The target is an Lrp-family DNA-binding transcriptional regulator from the Terrabacteria group.

Target sequence: MREILELLEKDSTLGHDTLATMTGRSVAEVTAQVEEWERAGVIRRYKAVVDWEKVDGDSGEVTAFIDVAVTPARGVGFDDVAERIARFDEVLSCYLVSGGHDLRCTVVGPNIRAVSDFVSRKLSTIDRVQATATHFVLKTHKRDGDSFSDPEPDHRLPVTP

Starting minibinder sequence: GIMYSLEIILDTKEGTFSMDHRVSEKEAIKLIESFFEEIEKRGITEKNIKSLKITLEKEEEDQ

The two are predicted to dock like this:
């Protein structure tokens, strides 16, 4: 059944009848399993991948990556701080990472000033947040496996009969 | 109170600007606001920027 999840993750518009055919299962089996995954929260939601640059051009929202160093506390992990940060609507992602910083987040706002204001007023002032480093995204080439570059032209010559 | 090390590194098509200050929380917010006012005065917009990094780090109280 795992392969149904893999197929849906690549193309969520596949109907249950198509999934059944592709996996050699009955439509009833596929439907029951997909509905159970939705109810159990294994499938969180469905969404479109949108290239907002094609919609808004240069006047769209700004994204920044934020490295967050968290003050160590005895017997306290980073999950509470990460969950607090993740509750902000401006925060699109928040990861516990290895390396020089503890958390890596992405933040969005209408412009660079708005993102900077969010960081300085709301993020950096959290008690256990020791340091933030904000890097503004200038161009997105690929995100979450989705390419935002136009396809390369096909440079192969056609095979002649 | 809590002191911060504020660093701003801005790289533009016209050049690089940097600042590094030890400031209180309120001073850090004011400095960031003043930084954006200054670059707007110089005609630096999101279209001119090659990179912008803003770092805020809480400093240990030494004393």

All structures and outcomes here are computed predictions, not measurements.

## Mutant 1

Q: Do the binder substitutions F36Y and I54P confer improved predicted recognition of the target?

A: No, it worsens greatly against the starting design, our reference. There, helix residue F36 packs against the target's I112, R113 and S116, while strand residue I54 touches target F136 and hydrogen-bonds backbone to backbone with T134. The mutant cannot be placed reliably. Proline lacks an amide hydrogen and may disrupt the strand pairing, though tyrosine's added hydroxyl could also contribute.

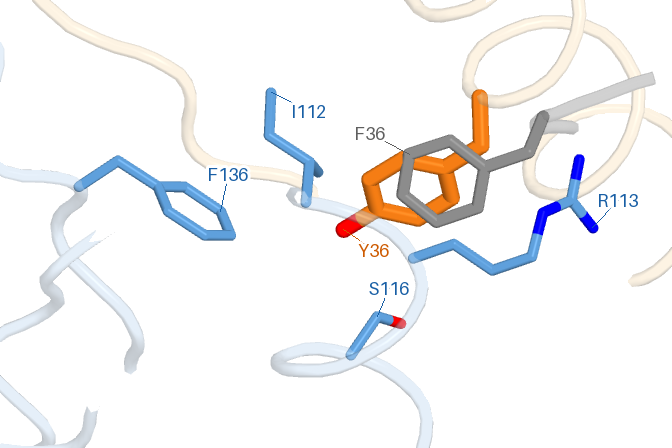
F36Y near target I112, R113, S116 and F136, with the old side chain gray, the new one orange and target residues blue. The close-ups each come from a single predicted structure, whose polar contacts are dashed; the text goes by what most predictions agree on, which may be fewer bonds.

## Mutant 2

Q: Is the predicted effect of E40D and S51A on affinity positive, negative, or null?

A: Essentially null, so the reference stays. The shorter aspartate loses the salt bridge from binder E40 to target R113, and binder F36 slips off target S116. Position 51 only grazes target L138 as either serine or alanine. That salt bridge appears dispensable here.

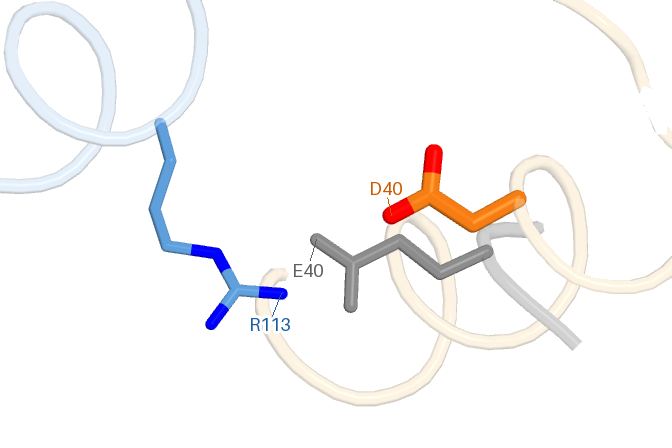
E40D beside target R113.

## Mutant 3

Q: Please excuse the basic question, but what do Y4L and L56G do to predicted affinity?

A: They reduce it sharply, and are dropped. Binder Y4 only brushes target S124 and T125, whereas L56 rests on target S120 and S124 and pairs its backbone with T132. No dependable binding arrangement emerges for the mutant. Glycine removes a packing side chain and loosens a strand, making it a plausible but unproven cause.

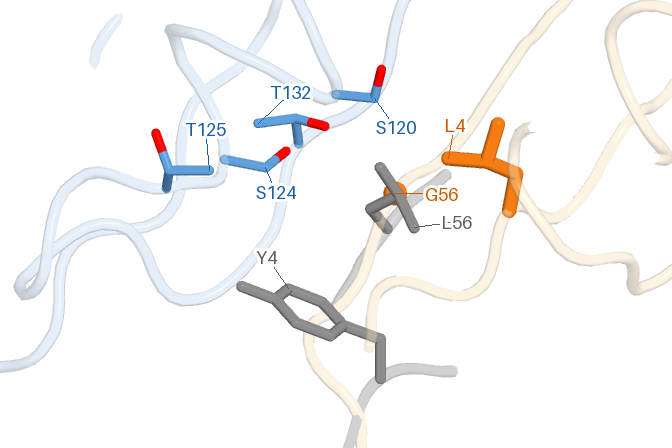
L56G and Y4L with target S120, S124, T125 and T132.

## Mutant 4

Q: What is the expected affinity change for the I54S, K58L variant?

A: A large decrease, so the reference holds. Binder K58 hydrogen-bonds to the backbone of target I126, D127 and V129, and its own backbone bonds with Q130. Leucine's side chain cannot donate hydrogen bonds, and serine offers little to replace I54's hydrophobic contact with target F136. Either loss could matter; the mutant's position on the target is uncertain.

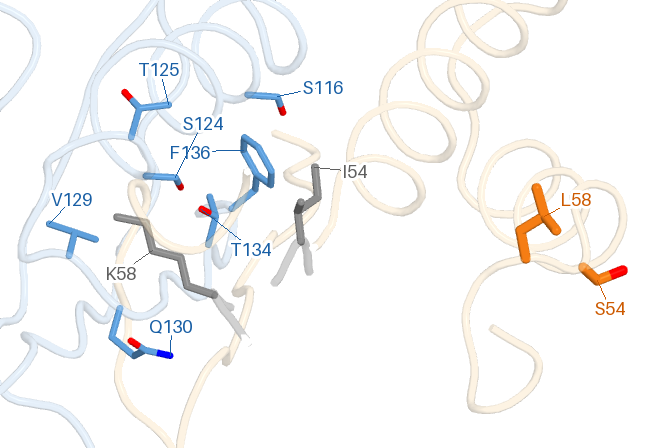
K58L and I54S, laid onto the earlier design's pose, near target V129, Q130, T134 and F136.

## Mutant 5

Q: Are E46D and I54K predicted to compromise recognition of the target?

A: Yes, severely, and neither is kept. The model finds no convincing placement for this mutant. Aspartate shortens binder loop residue E46, which lies against target I112. Lysine brings a charge to where I54 meets the ring of target F136. Burying that charge is probably costly, although the two effects cannot be separated.

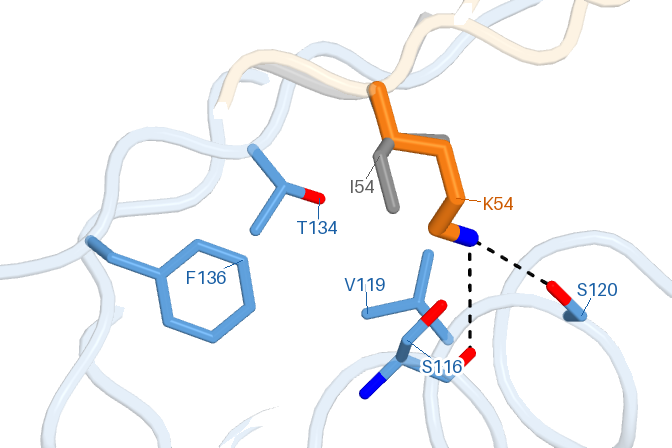
I54K among target S116, V119, S120, T134 and F136.

## Mutant 6

Q: Do Y4N and K58N confer improved predicted recognition?

A: No, recognition worsens, and the reference is unchanged. Asparagine can donate hydrogen bonds, but is probably too short to reach the target backbone at I126, D127 and V129 as binder K58 does. Replacing Y4, which has little target contact, might also disturb the binder's own fold. With the mutant's pose unresolved, both ideas remain guesses.

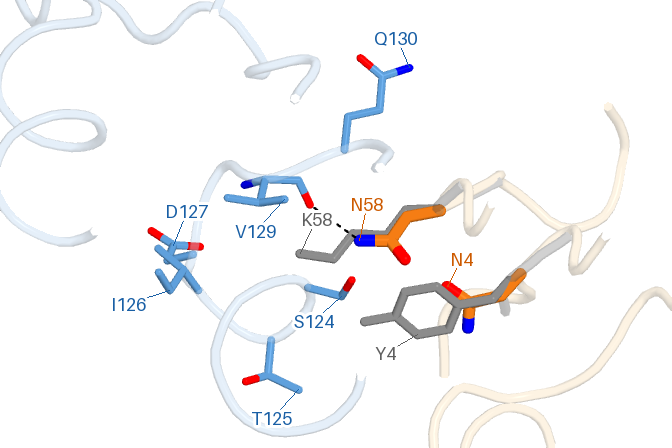
K58N and Y4N near target S124, T125, I126, D127, V129 and Q130.

## Mutant 7

Q: Is the predicted effect of A28L and E37D on affinity positive, negative, or null?

A: Positive, and this mutant becomes the reference. On the binder's helix, A28 has no lasting target contact, but the larger leucine reaches target S120. E37 only skims target R113, whereas aspartate forms a salt bridge with it. The backbone of binder F36 also gains a hydrogen bond to R113. Together these seem to outweigh the loss of binder E25's contact with target T125 and binder E33's salt bridge to target R121.

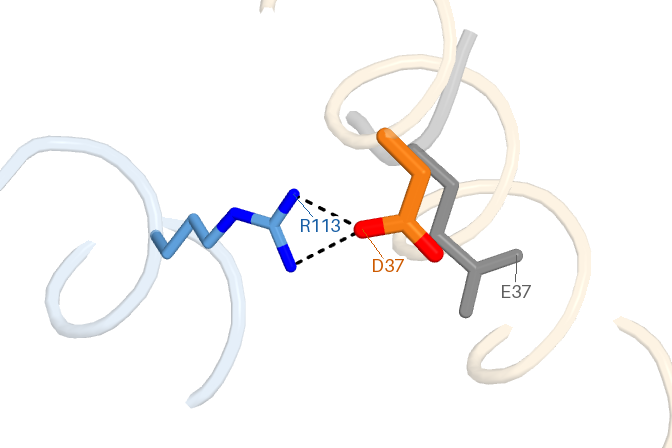
E37D beside target R113.

## Mutant 8

Q: What do I29A and K53T do to predicted affinity for the target?

A: They raise it, and both join the reference. Binder I29 touches target S120 and R121; alanine keeps only R121. Threonine preserves K53's packing against target H135. Elsewhere, binder E25 returns to target T125 and E33 moves away from the like-charged target D117, though L56 leaves target S120. Reduced repulsion and threonine's preference for strands may help, but the contacts give no clear explanation.

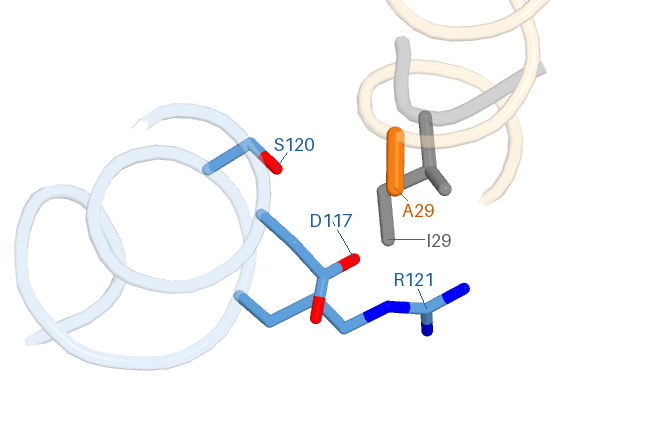
I29A with target D117, S120 and R121.

## Mutant 9

Q: What is the expected affinity change for the E46R, L56I variant?

A: An increase, making this the new reference. Binder E46 packs against target I112 and bonds to its backbone. Arginine instead reaches an acidic target loop, hydrogen-bonding to the backbone of D58, G60 and E61 and resting on V62. Isoleucine, well suited to strands, keeps position 56 paired with target T132 and adds packing on S120 and S124. Binder Y4 and K58 lose hydrogen bonds to the target S124 backbone. Either substitution could supply the gain.

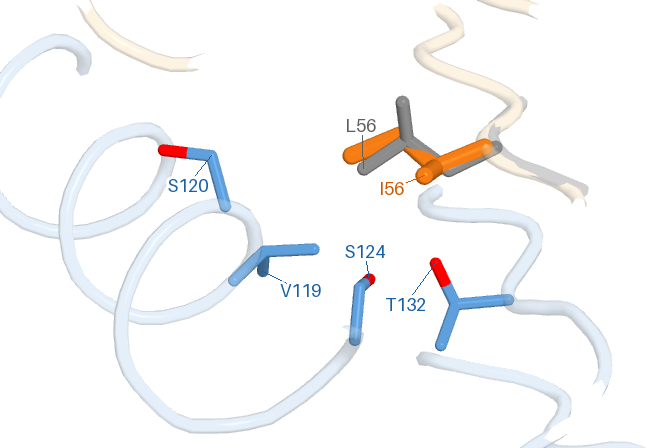
L56I among target V119, S120, S124 and T132.

## Mutant 10

Q: Are E33M and R46F predicted to compromise recognition?

A: No, recognition is about the same, and the reference stays. Phenylalanine trades binder R46's loop hydrogen bonds for hydrophobic contact with target I112, F136 and L138. Binder E33 hardly meets target R113, while methionine lies along R113, S116 and D117. Binder F36 gains target S116 but loses its bond to R113, and binder I49 gains target L138. The added packing may offset the lost polar contacts.

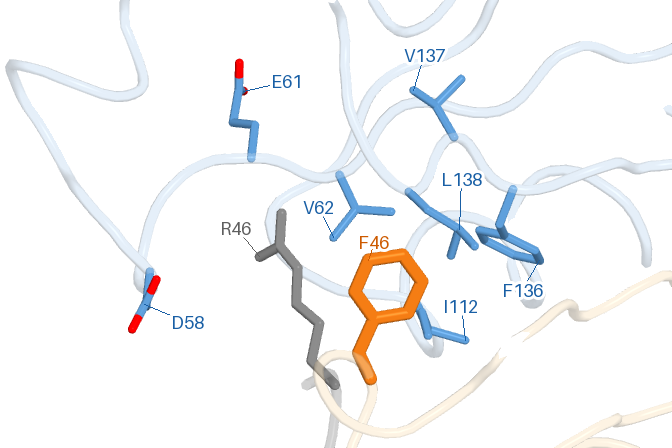
R46F with target D58, E61, V62, I112, F136 and L138.

## Mutant 11

Q: Do E40D and T55N confer improved predicted recognition?

A: No, it is essentially unaffected, and neither is adopted. This time aspartate retains binder position 40's salt bridge to target R113. Asparagine settles against target A133, which T55 only grazes, while binder R46 loses contact with target V62. These small adjustments appear to count for little overall.

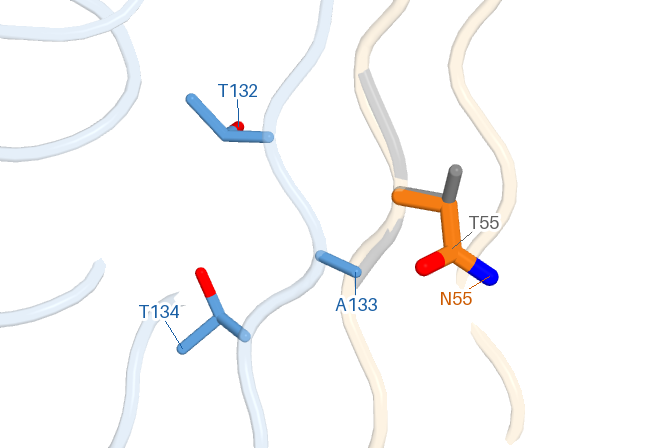
T55N beside target T132, A133 and T134.

## Mutant 12

Q: Is the predicted effect of Y4H and I56H on affinity positive, negative, or null?

A: Negative, so the reference stands. Binder H56 keeps the backbone pairing with target T132 and touches and hydrogen-bonds to S124, but loses I56's packing on S120. Binder K58 also bonds to the target S124 backbone, while position 4 remains marginal. The new hydrogen bonds may be poor compensation for an aliphatic side chain at 56, although losing Y4 could also hurt.

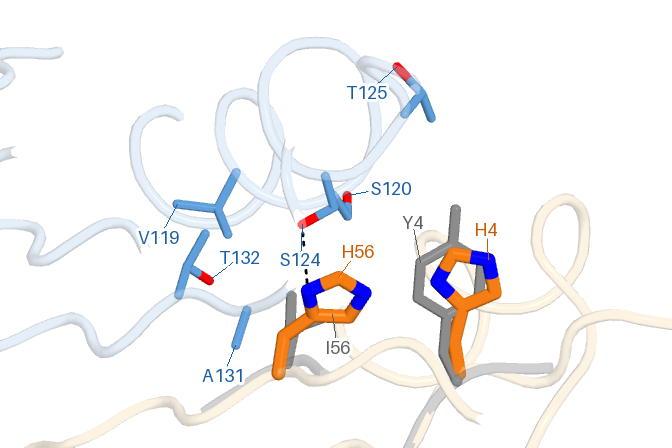
I56H and Y4H near target V119, S120, S124, T125 and T132.

## Mutant 13

Q: What do T55V and E57K do to predicted affinity?

A: They leave it much as it is, and are not carried forward. Valine turns binder T55's faint contact with target A133 into packing. Lysine lies against target A131 just as E57 does. Tolerance of this charge reversal suggests that position 57's charge matters little.

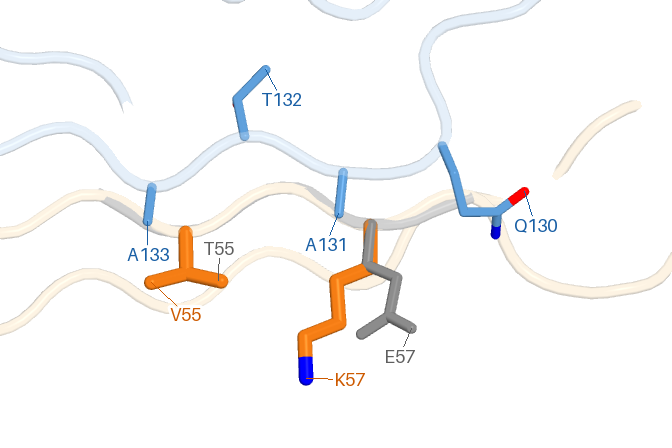
E57K and T55V along target Q130, A131, T132 and A133.

## Mutant 14

Q: What is the expected affinity change for the F36L, I54L variant?

A: None to speak of, and the reference remains. Binder L36 still covers target I112 and R113, though without the backbone bond to R113. Binder L54 keeps its pairing with target T134 and shifts its packing from F136 to S116 and V119. Binder R46 loses its bond to target E61. Leucine seems to provide enough hydrophobic bulk at both sites.

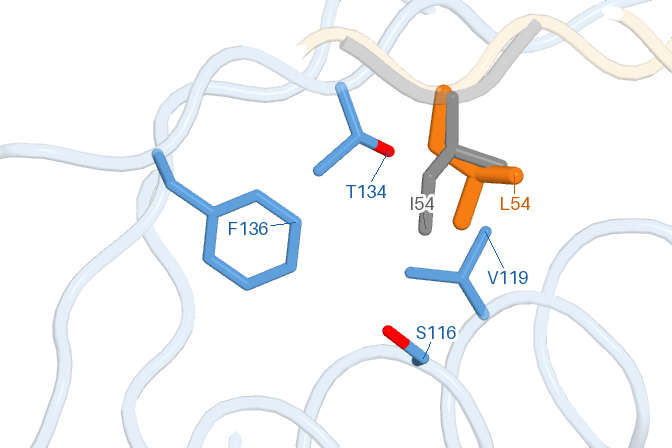
I54L among target S116, V119, T134 and F136.

## Mutant 15

Q: Are L28Y and I54V predicted to compromise recognition?

A: Yes, greatly, and both are discarded. Binder Y28 retains contact with target S120 and adds a hydrogen bond to its backbone. Valine stays paired with target T134 but no longer reaches F136. Binder A29 loses target R121 and R46 loses target E61, while I49 gains target L138. Valine may underfill its site, or the bulky tyrosine may displace the binder's helix.

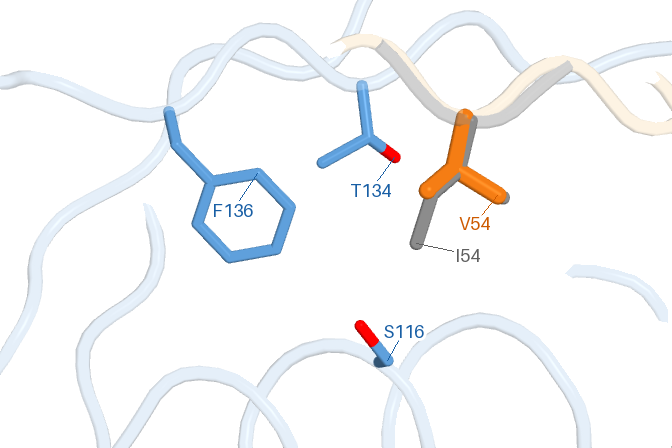
I54V with target S116, T134 and F136.

## Mutant 16

Q: Do E33Q and S51A confer improved predicted recognition?

A: No, it barely changes, and the reference is retained. Binder Q33 packs against target R113 and hydrogen-bonds to it, including its backbone, where E33 makes only glancing contact. Position 51 stays at the fringe of target L138. The contacts do not explain why the added bonds bring no benefit.

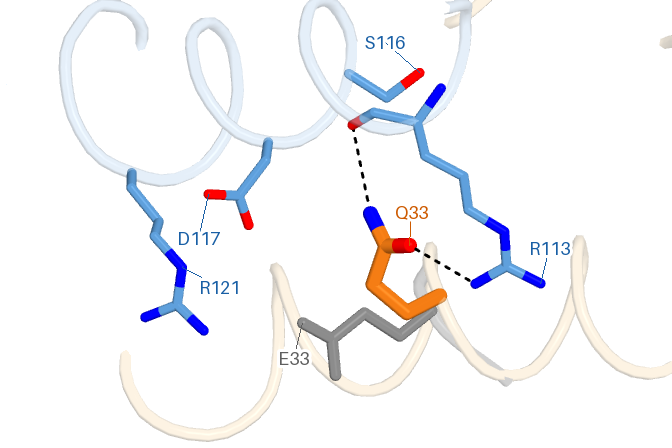
E33Q near target R113, S116, D117 and R121.

## Mutant 17

Q: Is the predicted effect of Y4S and I54S on affinity positive, negative, or null?

A: Strongly negative, so neither is kept. Binder S54 maintains the backbone pairing with target T134 but loses F136, and S4 has no persistent target contact. Binder E25, F36 and R46 also lose contacts, despite gains at I49 and K58. Backbone pairing alone seems insufficient at 54, although Y4S may share the blame.

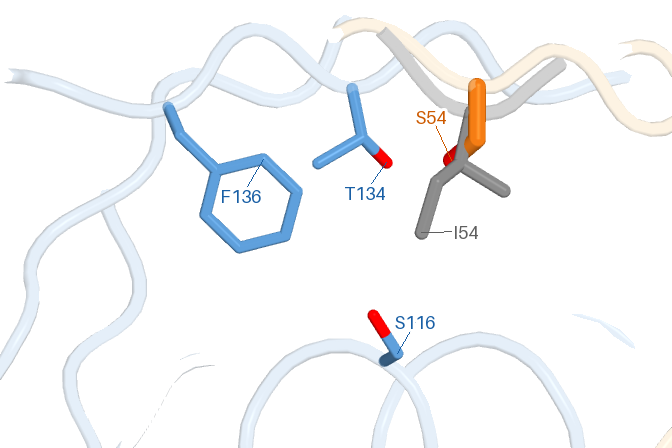
I54S with target S116, T134 and F136.

## The design and its target

The overall best is mutant 9, carrying A28L, I29A, E37D, E46R, K53T and L56I. It has a confidently modelled interface and is predicted to bind far better than the starting design.

Final sequence: GIMYSLEIILDTKEGTFSMDHRVSEKELAKLIESFFDEIEKRGITRKNIKSLTITIEKEEEDQ

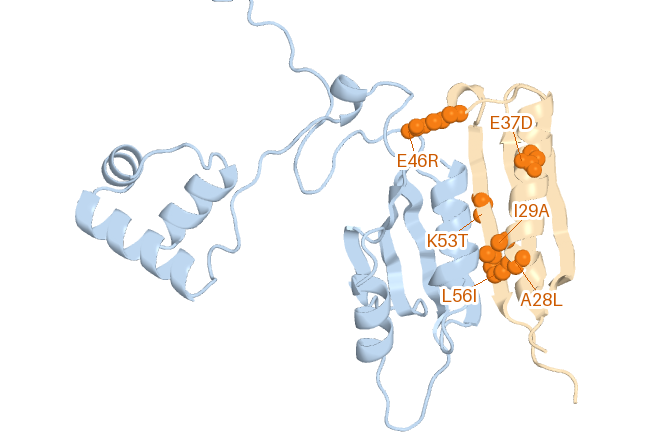
The final complex, with the target pale blue, the binder pale orange and side chains that differ from the start as orange spheres.

The predictions favor a binder strand that pairs through positions 52, 54, 56 and 58 with target F136, T134, T132 and Q130. They favor isoleucine or leucine at 54 and 56, and lysine at 58 to reach the target backbone at I126, D127 and V129. Binder positions 51, 55 and 57 appear more forgiving.

On the binder's helix, the favored pattern is leucine at 28 against target S120, alanine at 29, phenylalanine or leucine at 36 over target I112 and R113, and acidic residues at 37 and, less critically, 40 facing R113. Binder position 46 accommodates either arginine reaching the target's acidic loop or phenylalanine on its hydrophobic patch.

Because substitutions came in pairs, individual effects remain inferences. The predictions nonetheless argue against proline or smaller, polar or charged residues at binder position 54, glycine or histidine at 56, and replacing K58. They also urge caution with tyrosine at 28 or 36 and with changing Y4. Extra hydrogen bonds appear to be a poor trade for the strand's hydrophobic packing.